# Tuning a minibinder against a HicB-like antitoxin

The surface this binder covered on its target, a HicB-like antitoxin domain-containing protein from Clostridia, spanned several strands, nearby loops and one face of a helix. It combined methionines, alanines and aromatic rings with several acidic side chains.

Target sequence: MERKSLDYYLSLKYPFKIEVLSENDGGGFFITYPDLPGCMSDGKTLEEAIAMGEDAKKAWIKARYENNMEIPEPFSSEERFNGRITLRTPKSLHKELVKAADEEGTSLNQYIIYLLSKGLKENRKYI

Starting minibinder, 81 residues: MLEELLYKVYKEILEENGFDDISEKMLKLYAKVKIDEFYEEYGENFDLDDVKEFAEESLKDDGPTMIKVYLRHDEIRKRLR

Every binding verdict here was computed from predicted structures, with nothing measured.

At the start, binder helix 2 laid Met26, Leu29, Tyr30 and Val33 over the target patch around Phe30 and Met40. Binder helix 3 met the target's helix through Thr65, Val69, Arg72 and Ile76. Each variant was built on the current lead, initially this starting design.

## The acidic sites and the target's helix

The first variant combined Y30F and H73R, which made the predicted interaction neither stronger nor weaker than the current lead's. Binder Phe30 rested on target Met40 as the tyrosine had. Arg73 formed a salt bridge to target Asp42, replacing histidine's hydrogen bonds to Ser41 and Asp42 and its packing against Ser41 and Met52. Gains and losses may have cancelled, and neither mutation was kept.

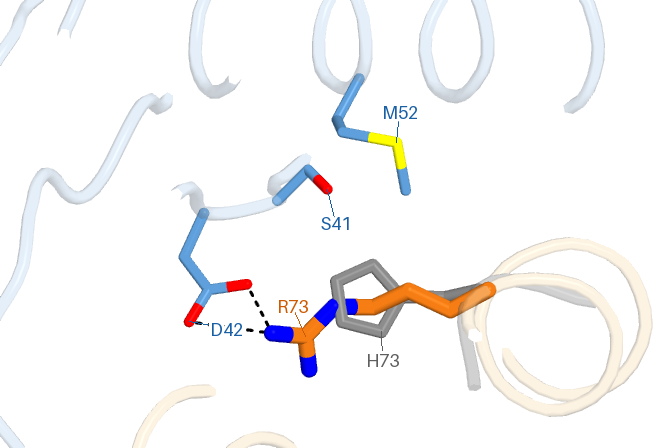
H73R is shown with target Ser41, Asp42 and Met52, with the old side chain gray, the new one orange and target residues blue. Throughout, dashed lines are the polar contacts of just the one model drawn; a bond that most other predictions lack is treated as absent in the text.

The K25N and T65I variant seemed, in the prediction, to bind less strongly than the current lead. Binder Lys25 had paired with target Asp42 and hydrogen-bonded to the backbone of Gly26 and Gly27, while Thr65 had leaned on target Ala63 and Arg64. Short, neutral asparagine probably could not replace lysine, but the variant's placement was too uncertain to tell.

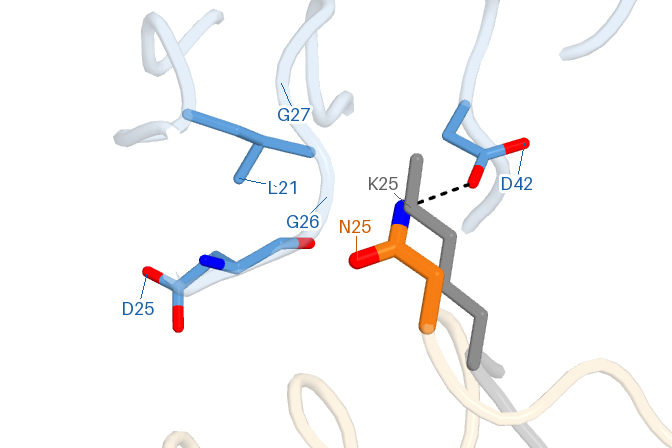
K25N is shown with target Asp25, Gly26, Gly27 and Asp42.

The binder with E3R and K68Y was expected to bind more avidly than the current lead. In helix 1, Glu3 had sat near the like-charged target Asp25, and arginine turned that into a salt bridge. In helix 3, Lys68 had only grazed target Ala63, whereas tyrosine covered Ala59 and Ala63, whose small side chains leave room for a ring. Either change could have helped, and both were carried forward.

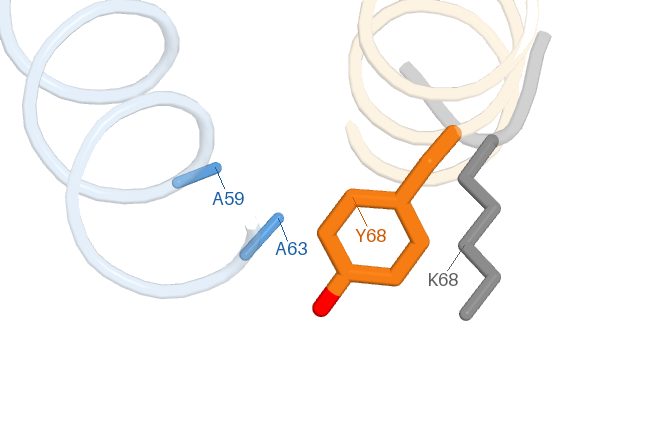
K68Y is shown with target Ala59 and Ala63.

## Along binder helix 3 and out to the Asp25 loop

Against the target, the D62E and D74N form was predicted to perform far better than the current lead. The contacts did not explain why. Binder Glu62 still lay against target Pro37 but lacked aspartate's salt bridge to Arg64, and position 74 had no consistent partner before or after. Removing a negative charge at 74 may have suited this acidic surface. This variant became the current lead.

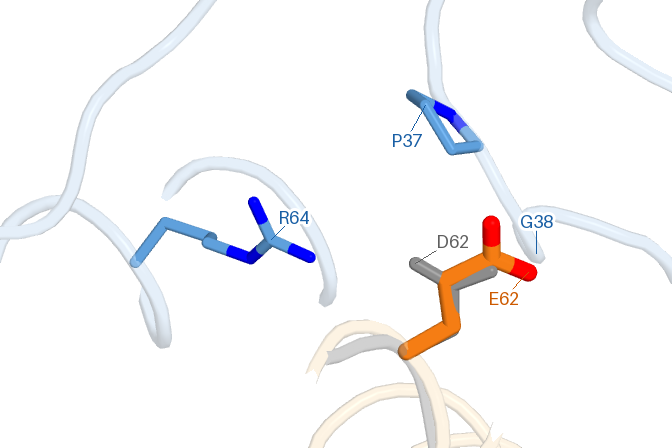
D62E is shown with target Pro37, Gly38 and Arg64.

Relative to that lead, Y70F and H73Y made the modelled interaction stronger. Binder Phe70 settled onto target Met40, which Tyr70 had no longer been touching consistently. In the lead, His73 had hydrogen-bonded to target Ser41 and Asp55 and contacted Met52 and Ala56. Tyr73 instead hydrogen-bonded to target Asp42 while staying against Met52, plausibly because a ring with a hydroxyl suited this mixed site. Both mutations were kept.

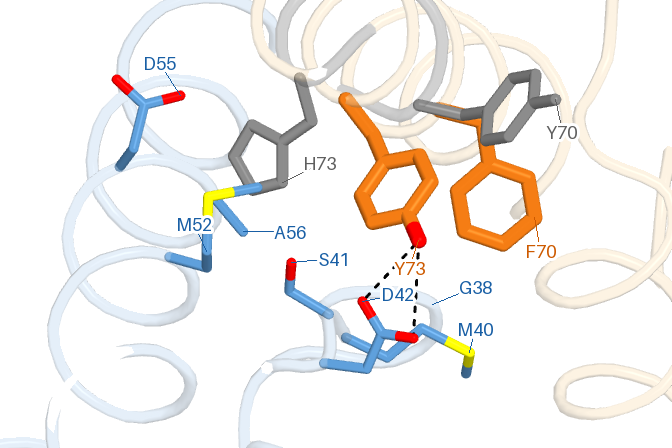
H73Y and Y70F are shown with target Met40, Ser41, Asp42, Met52 and Asp55.

The R3E and M66F variant appeared in the model to bind far less strongly than the current lead. Binder position 3 lost its salt bridge and again set an acid beside target Asp25. Position 66 only brushed target Gly38 with either side chain, so charge repulsion was the likelier cause, even though binder Lys32 picked up a bridge to Asp25.

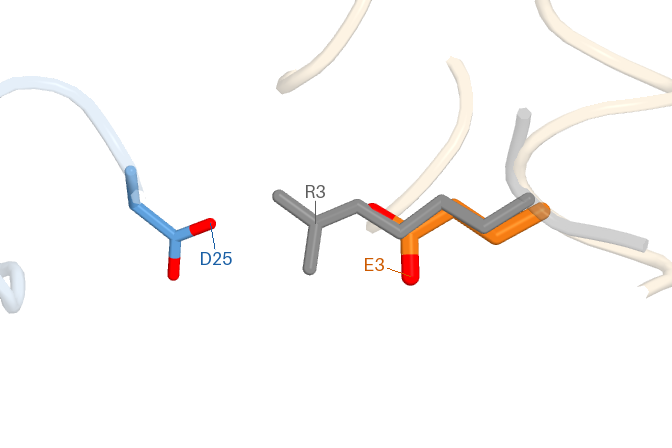
R3E is shown with target Asp25.

## The Pro37 loop and the adjoining strand

With E62F and T65W, the binder was expected to bind much less avidly than the current lead. Phe62 contacted target Gly38 as well as Pro37. Thr65 had nestled against target Trp60 and Arg64, hydrogen-bonding to the latter, but tryptophan merely skimmed target Met69. Binder Val69 also came off target Ala56 and Trp60, suggesting that the added bulk disturbed how helix 3 sat.

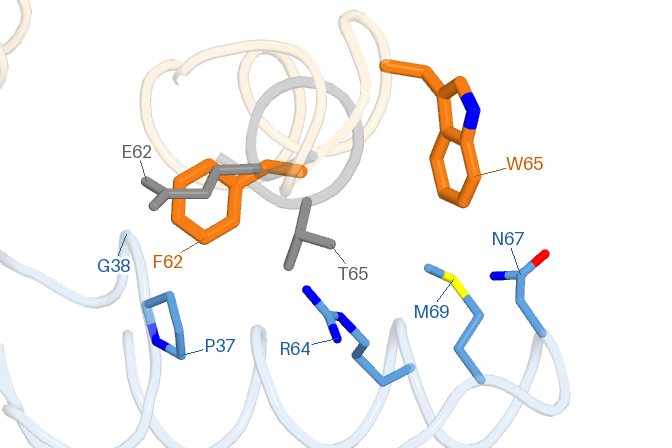
T65W and E62F are shown with target Pro37, Gly38, Arg64 and Met69.

The M26I and Y73E form performed far worse than the current lead in the prediction. Binder Ile26 preserved methionine's contacts with target Met40 and Ser41. Glu73 still touched target Met52 but hydrogen-bonded to Ser41 instead of Asp42. Replacing a ring with a negative charge near that aspartate was a plausible cause, although isoleucine may have contributed.

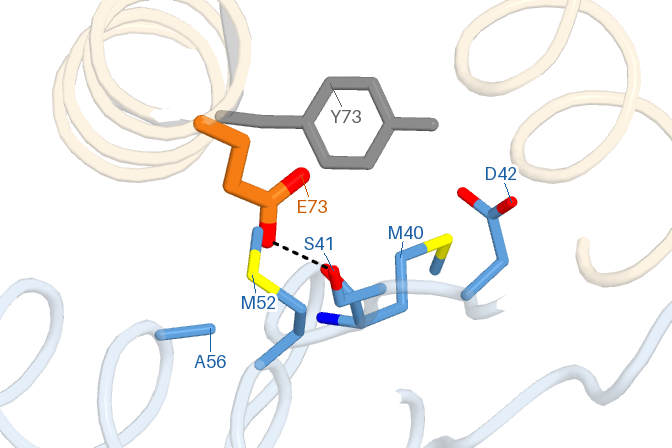
Y73E is shown with target Ser41, Asp42 and Met52.

Compared with the current lead, E62D and T65A left the computed interaction about as strong. Binder Asp62 stayed on target Pro37, and Ala65 still fitted against target Trp60 and Arg64 without threonine's hydrogen bond. That bond looked dispensable, though new contacts from binder Pro64 to target Met69 and binder Met66 to target Gly38 may have compensated. The lead was unchanged.

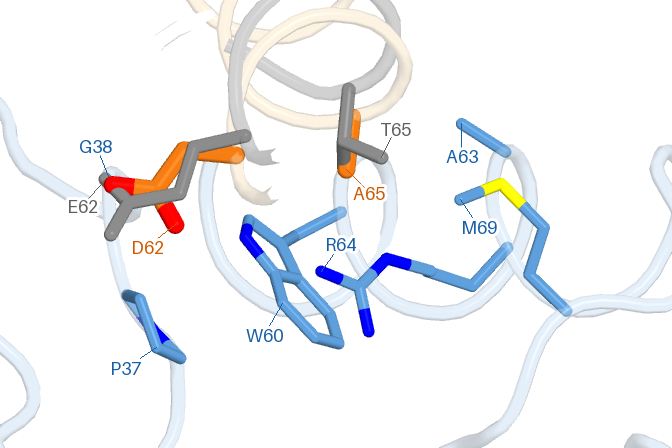
T65A and E62D are shown with target Pro37, Trp60 and Arg64.

The D61N and E62N variant seemed, as modelled, to bind less strongly than the current lead. Binder position 61 remained at the fringe of target Arg64 and Met69, while Asn62 kept target Pro37 and added a hydrogen bond to Arg64. Neutralizing two acids near that arginine may have weakened the attraction, and binder Glu41 also lost its salt bridge to target Arg88.

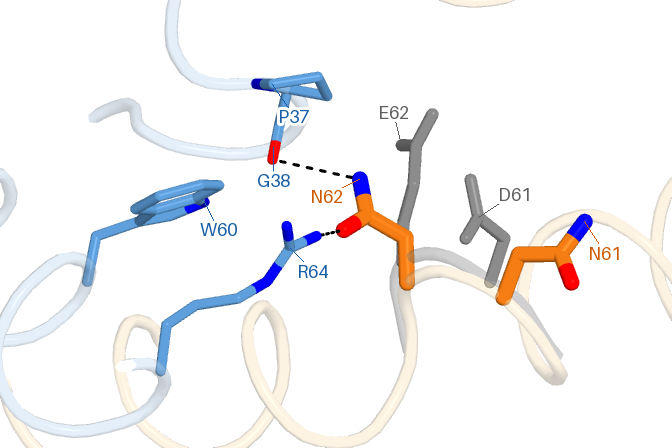
E62N and D61N are shown with target Pro37, Trp60 and Arg64.

The binder carrying E62L and R77H was predicted to bind far less avidly than the current lead. Leu62 contacted target Gly38 rather than Pro37. Arg77 had formed salt bridges to target Asp42 and Glu48, and the shorter, mostly neutral histidine lost both, managing only a hydrogen bond to Asp42 and contact with Met52. That probably mattered, as perhaps did binder Val69 leaving target Ala56 and Ala59.

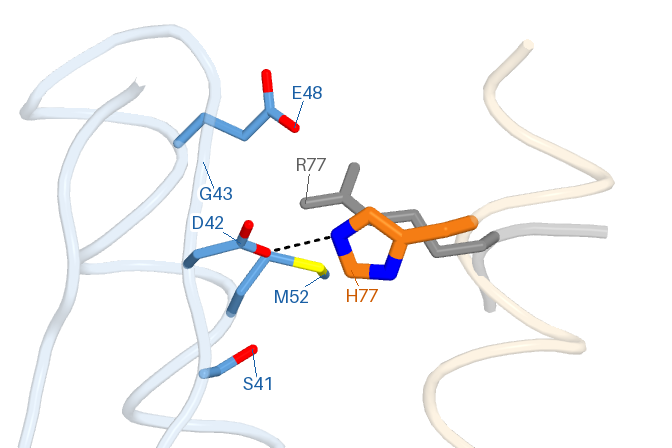
R77H is shown with target Asp42, Glu48 and Met52.

## The Met40 patch and the rim

Against the target, the M26N and D61Y form was computed to fare far worse than the current lead. Binder Met26 had lain across target Met40 and Ser41, whereas small, polar asparagine hardly reached Met40. Tyr61 lost even aspartate's glancing contacts. The binder shifted and its Lys25 let go of target Gly26 and Gly27, suggesting that methionine had helped seat helix 2.

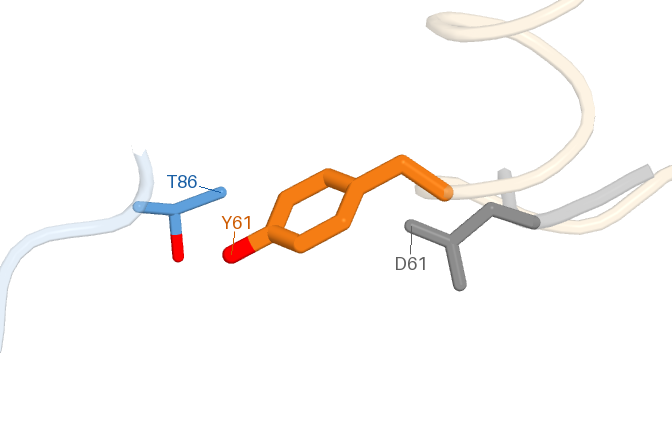
D61Y is shown with target Thr86.

R3Y and E62M made the predicted interaction much weaker than the current lead's. Binder Tyr3 scarcely reached target Asp25 and could not form arginine's salt bridge. Met62 remained on target Pro37 but carried no charge, and binder Thr65 lost its packing against target Arg64. Losing either charge could have been responsible.

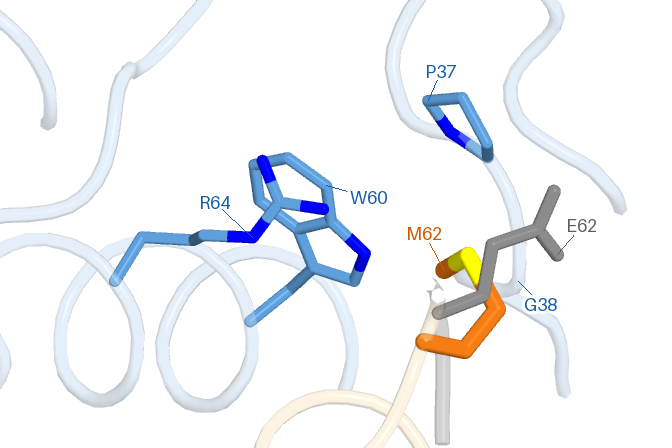
E62M is shown with target Pro37, Gly38 and Arg64.

## The helix face around Asp55 and Ala56

The M66N and V69W variant appeared, by prediction, to bind far less strongly than the current lead. Binder position 66 again only grazed target Gly38. Val69 had fitted among target Ala56, Ala59 and Trp60, but tryptophan kept only Ala56 and reached toward Ser41 and the Met40 backbone. The ring was probably too large for valine's niche.

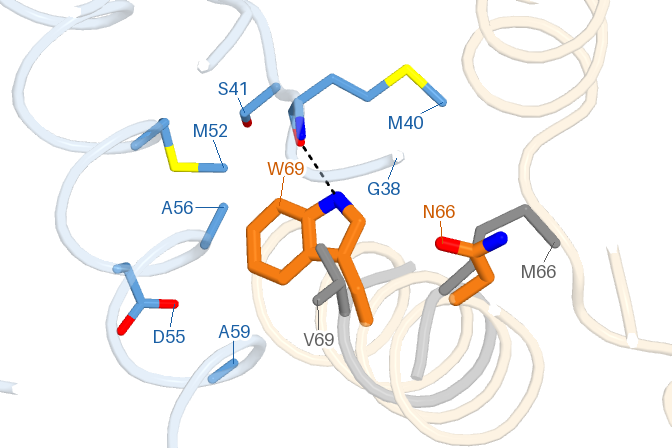
V69W and M66N are shown with target Gly38, Met40, Ser41, Ala56 and Ala59.

The binder with M26Y and R72H was expected to bind much less avidly than the current lead. Tyr26 held target Met40 but lost Ser41, perhaps because a rigid ring adapted less well than methionine. His72 touched target Asp55 and Ala59 without arginine's salt bridge to Asp55. The two effects could not be separated.

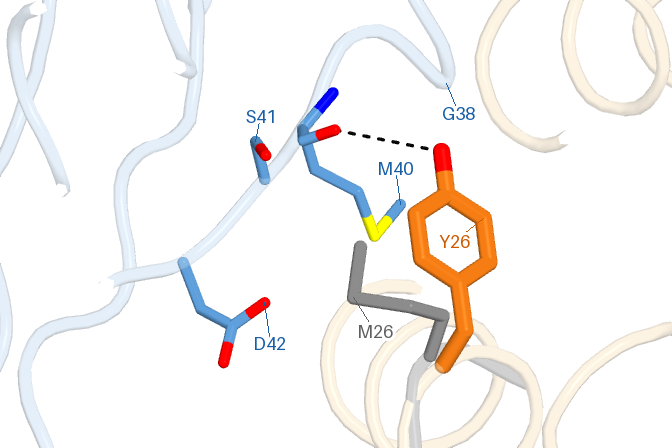
M26Y is shown with target Met40 and Ser41.

The R72K and I76L form was predicted to perform on a par with the current lead. Binder Leu76 covered target Met52 and Asp55 just as isoleucine had. Lys72 rested on target Ala59 and gave up the Asp55 salt bridge, which suggested that this bridge was not essential. Neither mutation was kept.

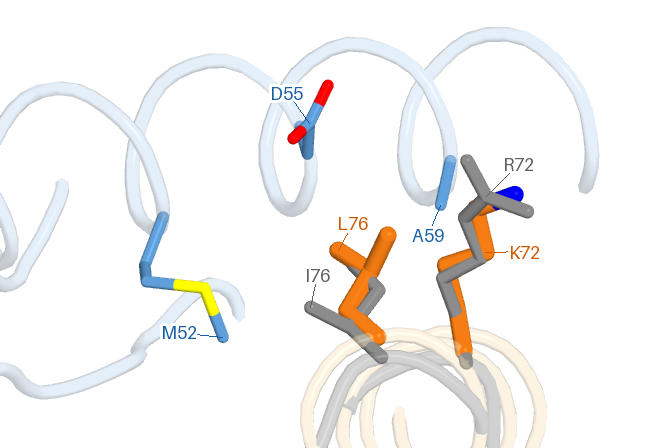
I76L and R72K are shown with target Met52, Asp55 and Ala59.

## The whole interface

The best design overall carried E3R, D62E, K68Y, Y70F, H73Y and D74N. It was predicted to bind far better than the starting design, with a confidently modelled interface.

Final sequence: MLRELLYKVYKEILEENGFDDISEKMLKLYAKVKIDEFYEEYGENFDLDDVKEFAEESLKDEGPTMIYVFLRYNEIRKRLR

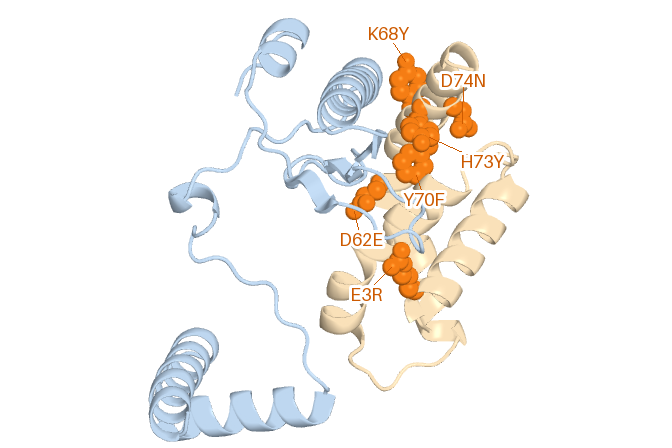
The final complex is shown with the target pale blue, the binder pale orange and side chains that differ from the start as orange spheres.

The predictions favored positive binder residues facing the target's acids: Arg3 at Asp25, Lys25 at Asp42, and Arg77 at Asp42 and Glu48. They also favored nonpolar cover for target Met40 and Phe30, supplied by binder Met26, Leu29, Tyr30, Val33 and Phe70. Along binder helix 3, the preferred pattern was compact side chains at 65 and 69, tyrosines at 68 and 73, and an aliphatic residue at 76. An acid at 62 and neutral asparagine at 74 accompanied the best results, for less obvious reasons.

Predicted binding fell in variants with an acid at binder position 3 or 73, tryptophan at 65 or 69, a replacement for Met26, or a lost charge at 3, 25, 62 or 77. Because mutations always came in pairs, each of these remained an inference, but they were the changes the predictions suggested avoiding.